# Nanobody design against a STAS/SEC14 domain-containing protein from Bacteroidota

Target sequence: MEVTIDDQDGVIMRRFSGEVCFEDMIESWNRLLTSYPNLKQYKGILTNFLEADIKHEDNNLNGIVEFLKGYLDQLKDLKIAIVMDTPMVTNTIIVGQRVKSLQIKPFSTVEAALQWIEN

Starting nanobody, numbered sequentially along the chain: QVQLQESGGGLVQAGGSLRLSCAASGRTSGIYVMGWFRQAPGTEREFVAAILWSDDGTYYADSVKGRFTISIDKAKNTVYLQMNSLKPEDTAVYYCAAPGTSSSGRIEAYWGQGTQVTVSS

Co-folded model of the target and the binder:
Amino acid sequence: MEVTIDDQDGVIMRRFSGEVCFEDMIESWNRLLTSYPNLKQYKGILTNFLEADIKHEDNNLNGIVEFLKGYLDQLKDLKIAIVMDTPMVTNTIIVGQRVKSLQIKPFSTVEAALQWIEN
Amino acid sequence: QVQLQESGGGLVQAGGSLRLSCAASGRTSGIYVMGWFRQAPGTEREFVAAILWSDDGTYYADSVKGRFTISIDKAKNTVYLQMNSLKPEDTAVYYCAAPGTSSSGRIEAYWGQGTQVTVSS
Repeated sequence: MEVTIDDQDGVIMRRFSGEVCFEDMIESWNRLLTSYPNLKQYKGILTNFLEADIKHEDNNLNGIVEFLKGYLDQLKDLKIAIVMDTPMVTNTIIVGQRVKSLQIKPFSTVEAALQWIEN
Repeated sequence: QVQLQESGGGLVQAGGSLRLSCAASGRTSGIYVMGWFRQAPGTEREFVAAILWSDDGTYYADSVKGRFTISIDKAKNTVYLQMNSLKPEDTAVYYCAAPGTSSSGRIEAYWGQGTQVTVSS
């Protein structure tokens, strides 16, 4: 598993490749929050799962929700785009509905996600 | 191994109704959410609705809220999408989807083959 985190034009980019588990997702969020202590300077966060093979465990949904609830004040003004083109996008929709104060939206292409964040 | 089979599509006039079904068979114990997506030619596949297995929580795209209702019959492992007040823009192939767990423990996407819904004006 590899994850890259960088930023361009006010958008923080997280890109995953290879086999990805729940712990990998949480660690990458911790890396992002450590590397970008002033999230207010950014328009949004784009997480790219197009090259990822996501490993699912029955409680991953609840774990992601509880993690995000711990950072609502830091994240609530950002557009958070999730790019994937598999039925795993259903988890993204449910997370967004359970953490309604955040703007989390799935997309099938990076281009569509960037358009949403920029506008 | 999970197989998803959609049914209930067809041709309907605007303002009409259709009920889609998605039956899951095989190793269904790993299913925790089921959803409906749709895709019109030349567009991205878009989320329509989802239902959680554990608490029957329902989720809808803004474009279908108030018109579509997702429900589940857990005894039959079947999810339904009741589509009312259909509009021509609802025309698409509708796919049932379940992000389940494979026998190897990795998440694999399960899709049905799709069912065509055509709404004429």

All structures and binding effects here were computed, and only experiments could confirm them.

## R106K and I107V

The starting binder was the first reference. It had no reliable pose on the target, so no contacts could be assigned to R106 or I107 in its CDR3 loop. For R106K with I107V, predicted binding was about steady. Both swaps preserved side-chain character, one positive and one hydrophobic, and the pose remained uncertain. The reference stayed.

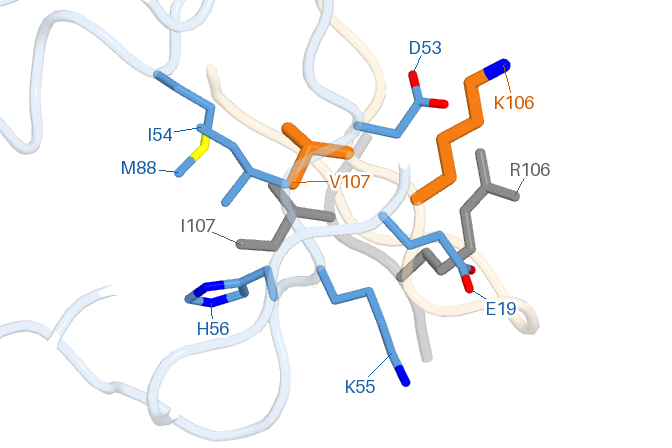
Binder swaps I107V and R106K near target I54, K55, H56 and M88, with old side chains gray, new ones orange and target residues blue. Dashes in these pictures mark polar contacts in a single prediction; some don't hold up in repeat predictions, and the text doesn't count them.

## P99W and A109V

This candidate enlarged two CDR3 residues with no established contacts. With P99W and A109V, the binder was predicted to bind less readily. The added hydrophobic bulk produced no dependable pose, and neither swap was kept.

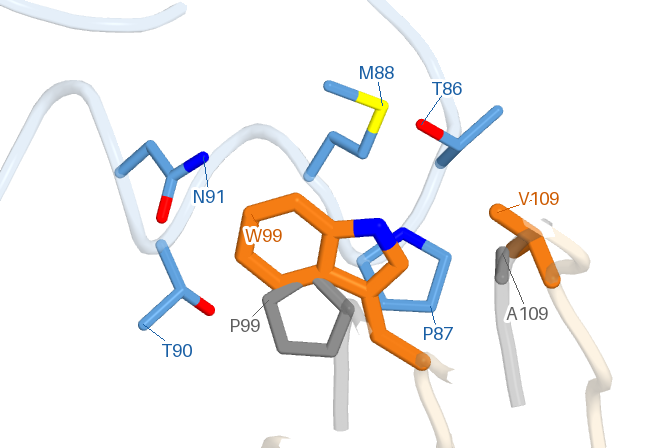
Binder swaps P99W and A109V with target T86, P87, M88, T90 and N91.

## S29F, P99F, I107P and E108K

One swap fell in CDR1 and three in CDR3, where the old partners were likewise unknown. This set was predicted to weaken the interaction. It moved a proline and reversed a charge, but without a reliable pose the cause was unclear.

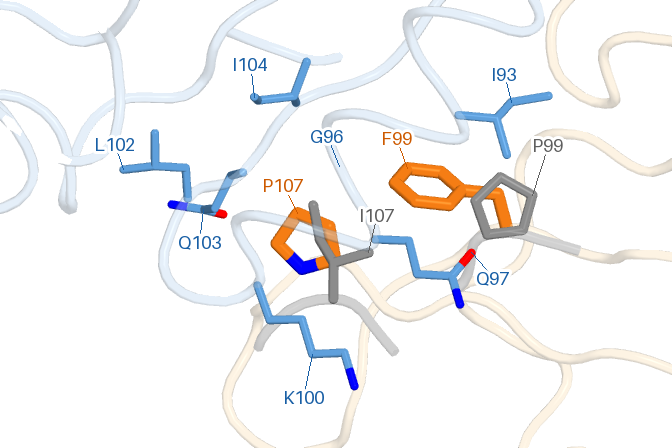
Binder swaps I107P and P99F near target I93, Q97 and K100, with the old binder laid onto the new pose.

## Y59N and P99W

This candidate removed an aromatic ring from CDR2 and added one to CDR3, again at positions without known contacts. For Y59N with P99W, computed binding was lower. No convincing pose emerged to explain the decline.

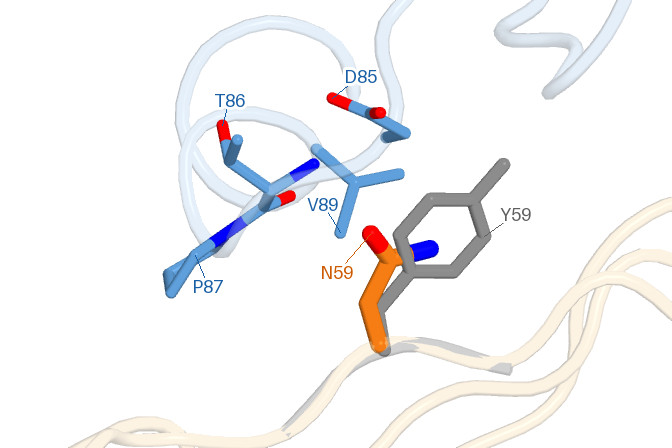
Binder swap Y59N near target D85, T86, P87 and V89, with the old binder laid onto the new pose.

## V33A, P99G, G105K and R106S

Here V33 in CDR1 shrank, while CDR3 lost its proline and had a positive charge shifted by one position. None of the old residues had a defined partner. The candidate was expected to bind less readily. Its placement stayed uncertain, and it was set aside.

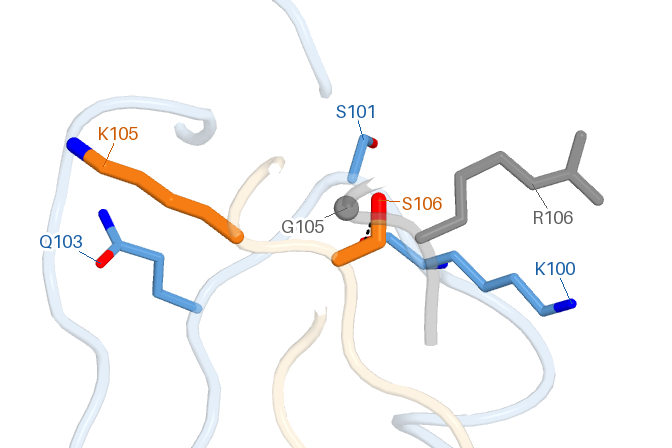
Binder swaps R106S and G105K near target K100, S101 and Q103, with the old binder laid onto the new pose.

## V33P, P99I, G105A and R106Y

The same four positions, still without assigned contacts, received more hydrophobic residues. These swaps left the modelled interaction roughly unchanged. Losing the binder's P99 was evidently tolerable in this combination, but the pose was unresolved and the reference stayed.

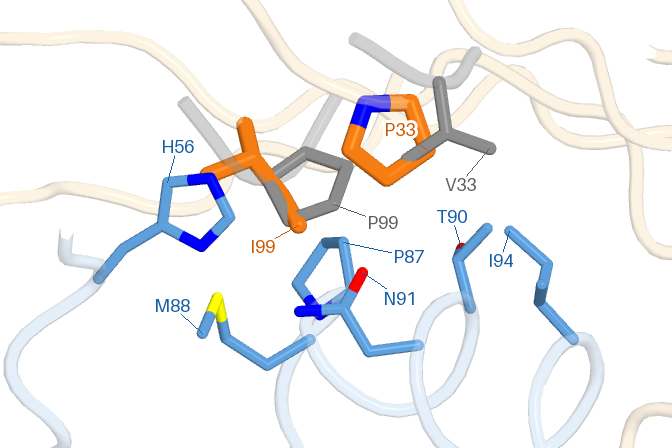
Binder swaps P99I and V33P near target P87, M88, T90 and N91.

## Y59R and I107T

Two residues with unknown partners became more polar, one in CDR2 and one in CDR3. For Y59R with I107T, predicted binding was lower. The loss of hydrophobic surface may have mattered, although there was no trustworthy pose to support that reading.

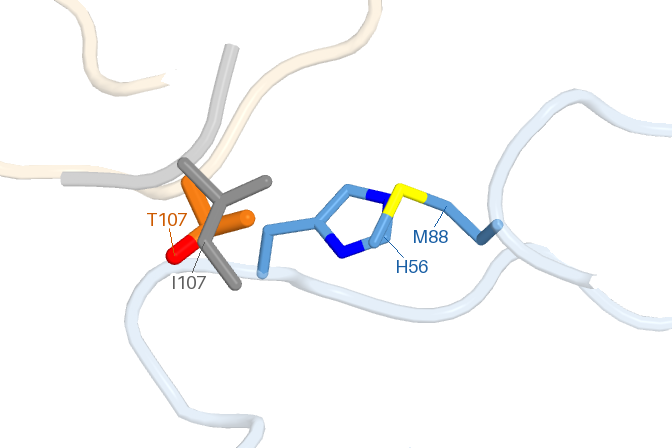
Binder swap I107T near target H56 and M88, with the old binder laid onto the new pose.

## Y32H, P99F, R106L and A109S

This candidate changed Y32 in CDR1 and three CDR3 residues, none with established contacts. It was predicted to bind less readily. It too lacked a settled pose, and the starting binder remained the reference.

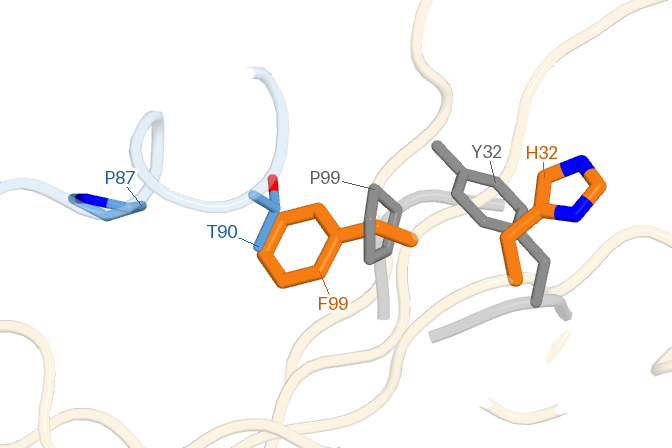
Binder swaps P99F and Y32H near target P87 and T90, with the old binder laid onto the new pose.

## P99Q, G100E, T101R and I107L

All four swaps lay in CDR3, whose contacts were still undefined. The thing to know about this set is that it greatly strengthened the predicted interaction. It became the reference.

A reliable pose now appeared. The binder's Q99 lay against target M88 and hydrogen-bonded to N91 and the backbone of P87, all in a helical stretch. Binder R101 rested on H56 and formed a salt bridge with D58 in a target loop. Binder L107 contacted target I54, H56 and M88, while E100 had no lasting partner.

Glutamine's amide can both donate and accept hydrogen bonds, which none of the earlier side chains at position 99 could do. That plausibly helped, together with the charge pair and leucine packing, but no swap was tested alone.

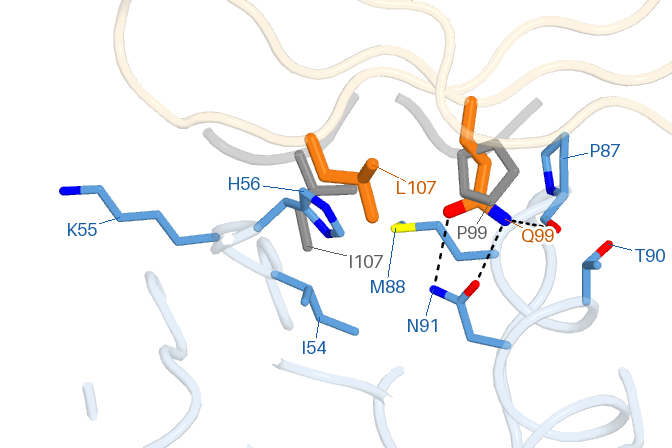
Binder swaps I107L and P99Q with target I54, H56, P87, M88 and N91.

## Y59V and Q99Y

In the reference, binder Y59 lay against target I94 and Q97 and hydrogen-bonded to R98, while Q99 engaged target P87, M88 and N91. For Y59V with Q99Y, predicted binding was much lower. The pose became unreliable. Valine probably lacked the reach of the old ring, and tyrosine may have fitted poorly where the slimmer amide had been. Neither was kept.

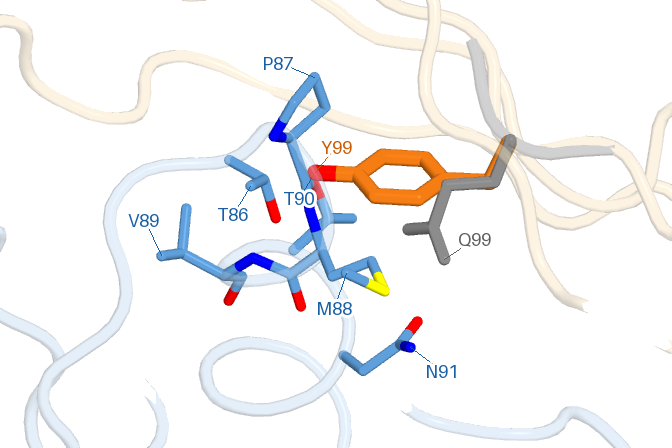
Binder swap Q99Y near target P87, M88 and N91, with the variant laid onto the earlier design's pose.

## S104G and L107W

In CDR3, S104 only grazed target K55, whereas L107 nestled against target I54, H56 and M88. With S104G and L107W, the binder was expected to bind far less readily.

G104 had no stable contact. W107 lay against target H56 and E57 and hydrogen-bonded to the H56 backbone, but missed I54 and M88. Binder D55 also lost a salt bridge to target R98, and binder R101 came off H56. The large indole may have been a poor fit for leucine's site, and the reference stayed.

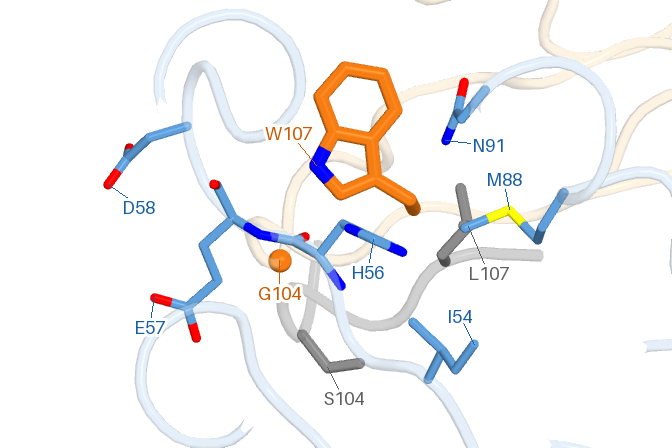
Binder swaps L107W and S104G near target I54, H56, E57 and M88.

## R101L and L107G

Binder R101 had paired with target D58 and rested on H56, which L107 also covered along with I54 and M88. These swaps sharply weakened the modelled interaction.

L101 contacted target H56 and E57 but could form no salt bridge, and G107 merely brushed I54, K55 and H56. The links from binder D55 to target R98 and from binder Q99 to the target's P87 backbone also disappeared. Giving up both a charge pair and a packing side chain probably loosened the hold of CDR3. The candidate was dropped.

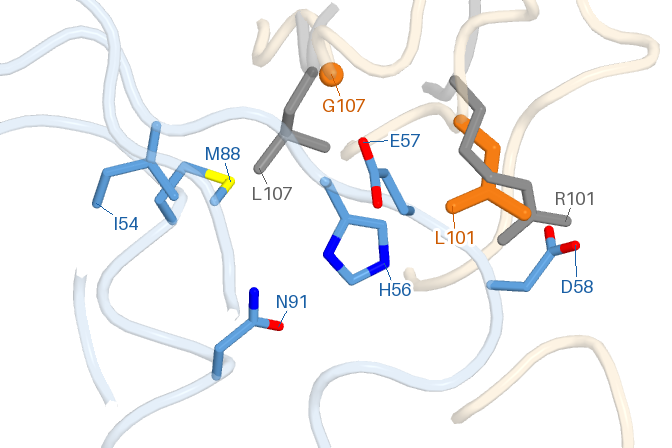
Binder swaps L107G and R101L near target I54, H56, E57 and D58.

## I31T and G57S

Neither I31 in CDR1 nor G57 in CDR2 had a persistent target contact. For I31T with G57S, computed binding was higher, and the candidate became the reference.

T31 still had no partner and S57 only grazed target R98, but binder Y32 now lay against target D58. An unfavorable approach between binder K65 and target K100 disappeared, as did binder D55's salt bridge and R101's packing on target H56. Those same three had vanished with S104G and L107W, so the contacts did not readily explain the gain.

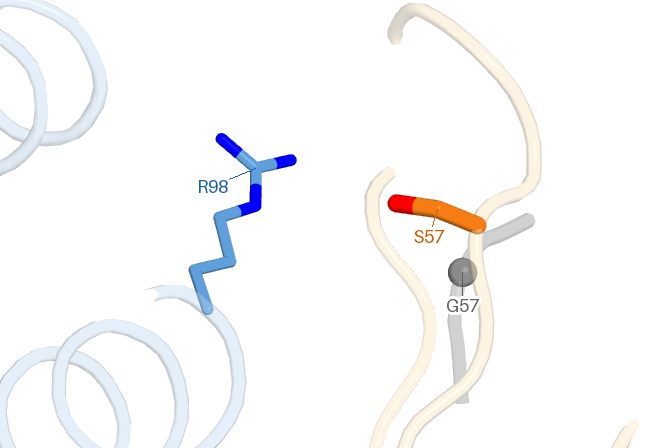
Binder swap G57S beside target R98.

## L52R, Y59E, L107N and Y110E

In CDR2, L52 and Y59 both covered target I94, with Y59 also reaching Q97 and R98. In CDR3, L107 rested on target H56 and Y110 skimmed P87. With all four swaps, the binder was predicted to bind far less readily. No reliable pose remained. Charged groups probably suited the hydrophobic I94 surface poorly, though any of the swaps could have contributed. None was retained.

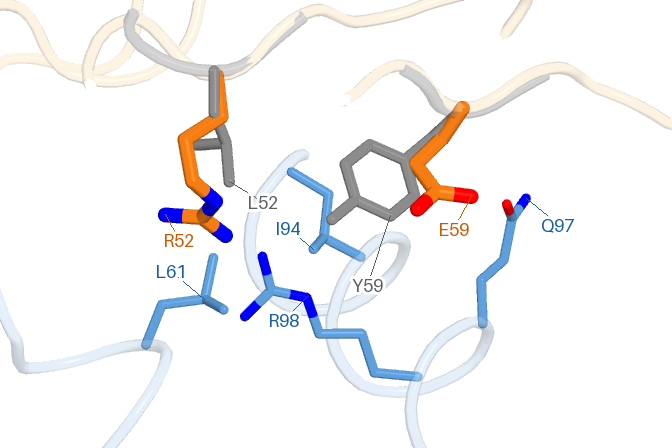
Binder swaps Y59E and L52R near target I94, Q97 and R98, with the variant laid onto the earlier design's pose.

## Y32H, Q99T, R101N and A109M

Binder Y32 and R101 both engaged target D58. Binder Q99 met target M88 and N91, and A109 sat against P87 and M88. This set greatly weakened the predicted interaction, and the pose was no longer dependable. Threonine may have been too short to replace glutamine, asparagine lacked arginine's charge, and methionine may have crowded a site that suited alanine. The reference stayed.

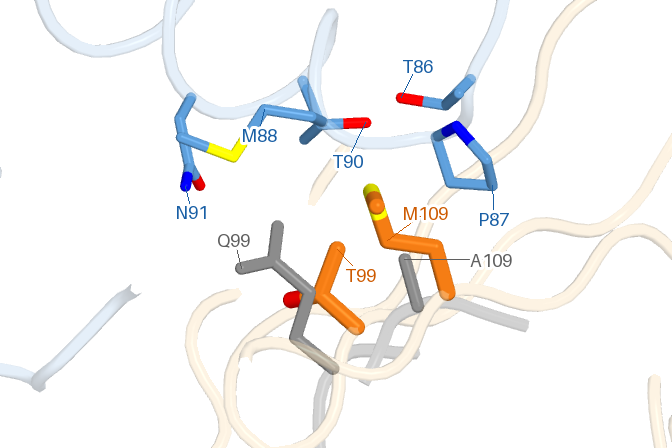
Binder swaps Q99T and A109M with target T86, P87, M88 and N91.

## S29F, V33N, W53V and S102G

Of these binder residues, spread over all three CDRs, only V33 reached the target, lightly touching T90, N91 and I94. For this candidate, predicted binding was higher, and it became the reference.

N33 hydrogen-bonded to target N91, while F29, V53 and G102 had no lasting contacts. An amide was a plausible improvement beside a polar residue, but the other swaps could have helped by reshaping the loops.

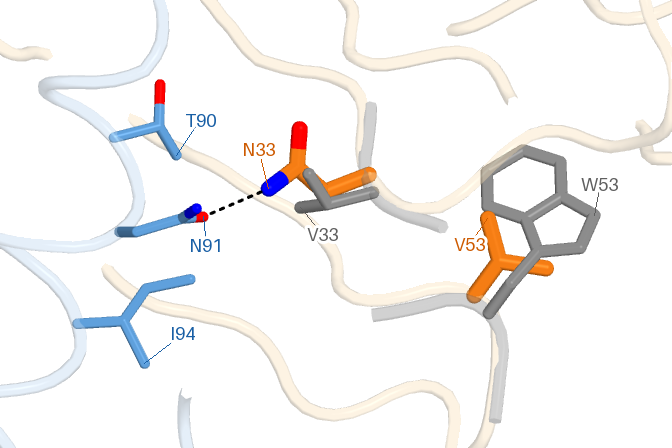
Binder swaps V33N and W53V near target T90, N91 and I94.

## Y32R and N33D

In CDR1, Y32 lay against target D58 and hydrogen-bonded to its backbone, while N33 bonded to target N91. With Y32R and N33D, the binder was expected to bind more readily. Both swaps were carried forward.

R32 took over the hydrogen bond to target N91, and D33 only brushed T90. Binder F37 and A97 gained packing on target P87, and F47 on T90. Binder F37 left target I93, and hydrogen bonds from the binder's Y60 backbone to target Q97 and from its Q99 to the target's P87 backbone were lost. The binder may have settled more snugly against the helix while keeping N91 paired.

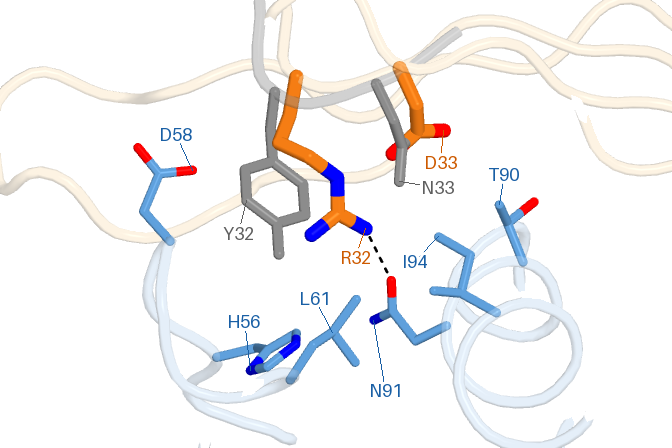
Binder swaps Y32R and N33D near target D58, T90 and N91.

## Y59R and R101K

Binder Y59 covered target I93, I94 and Q97, and R101 held the salt bridge to target D58. These swaps were predicted to weaken the interaction severely and were not kept.

The pose again became uncertain. R59 placed a positive charge by hydrophobic residues and near target R98, while K101 kept its charge but lost arginine's reach and broad bonding group. Either could have been responsible.

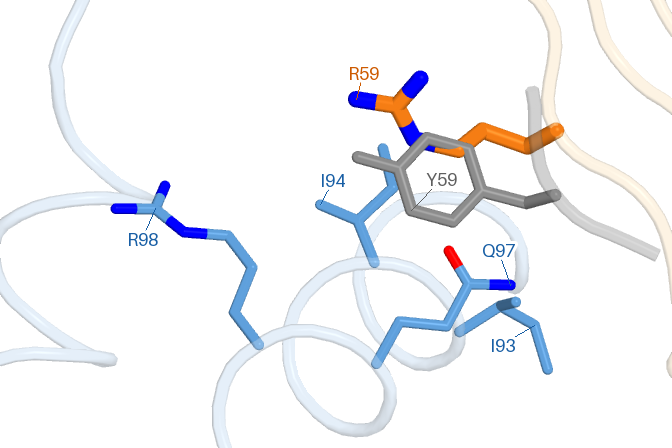
Binder swap Y59R with target I93, I94, Q97 and R98.

## The resulting design

The best design was the reference established by Y32R and N33D. It also carried S29F, I31T, W53V, G57S, P99Q, G100E, T101R, S102G and I107L. It had a reliable modelled interface and was predicted to bind far better than the start.

Its sequence: QVQLQESGGGLVQAGGSLRLSCAASGRTFGTRDMGWFRQAPGTEREFVAAILVSDDSTYYADSVKGRFTISIDKAKNTVYLQMNSLKPEDTAVYYCAAQERGSSGRLEAYWGQGTQVTVSS

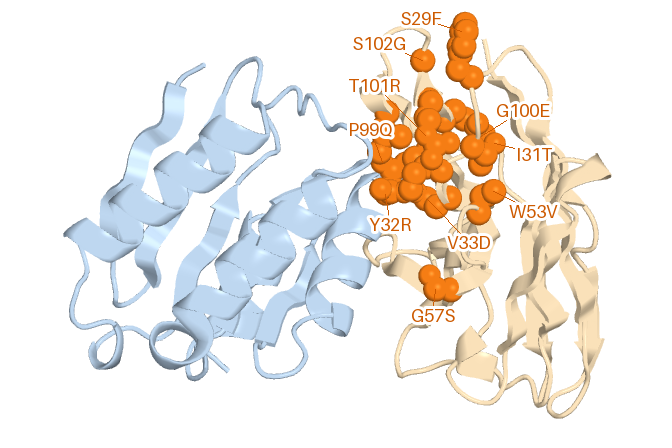
The whole final complex, with the target pale blue, the binder pale orange and side chains that differ from the start as orange spheres.

## What the target wants from a binder

The predictions favored hydrophobic cover along the target's helical surface. Binder F37, A97, A109 and W111 gathered around target P87, while F47, L52 and Y59 covered T90, I93, I94 and Q97. Much of this came from the framework, which also supplied hydrogen bonds from E44 to target S108.

Within that surface, target N91 favored hydrogen-bonding partners, supplied by binder R32 and Q99. The target's K55–D58 loop favored arginine at binder position 101 to pair with D58, and a medium-sized hydrophobic residue at 107, where leucine packed on H56 and joined it in a backbone hydrogen bond. Binder R106 remained close to the like charge of target K55, a possible liability.

The predictions argued against replacing binder Y59, since every candidate that did so fared worse. They also disfavored giving up Q99 or R101, putting tryptophan, glycine or asparagine at 107, and placing charges against target I94. Because swaps always came in groups, these preferences were inferred from combinations.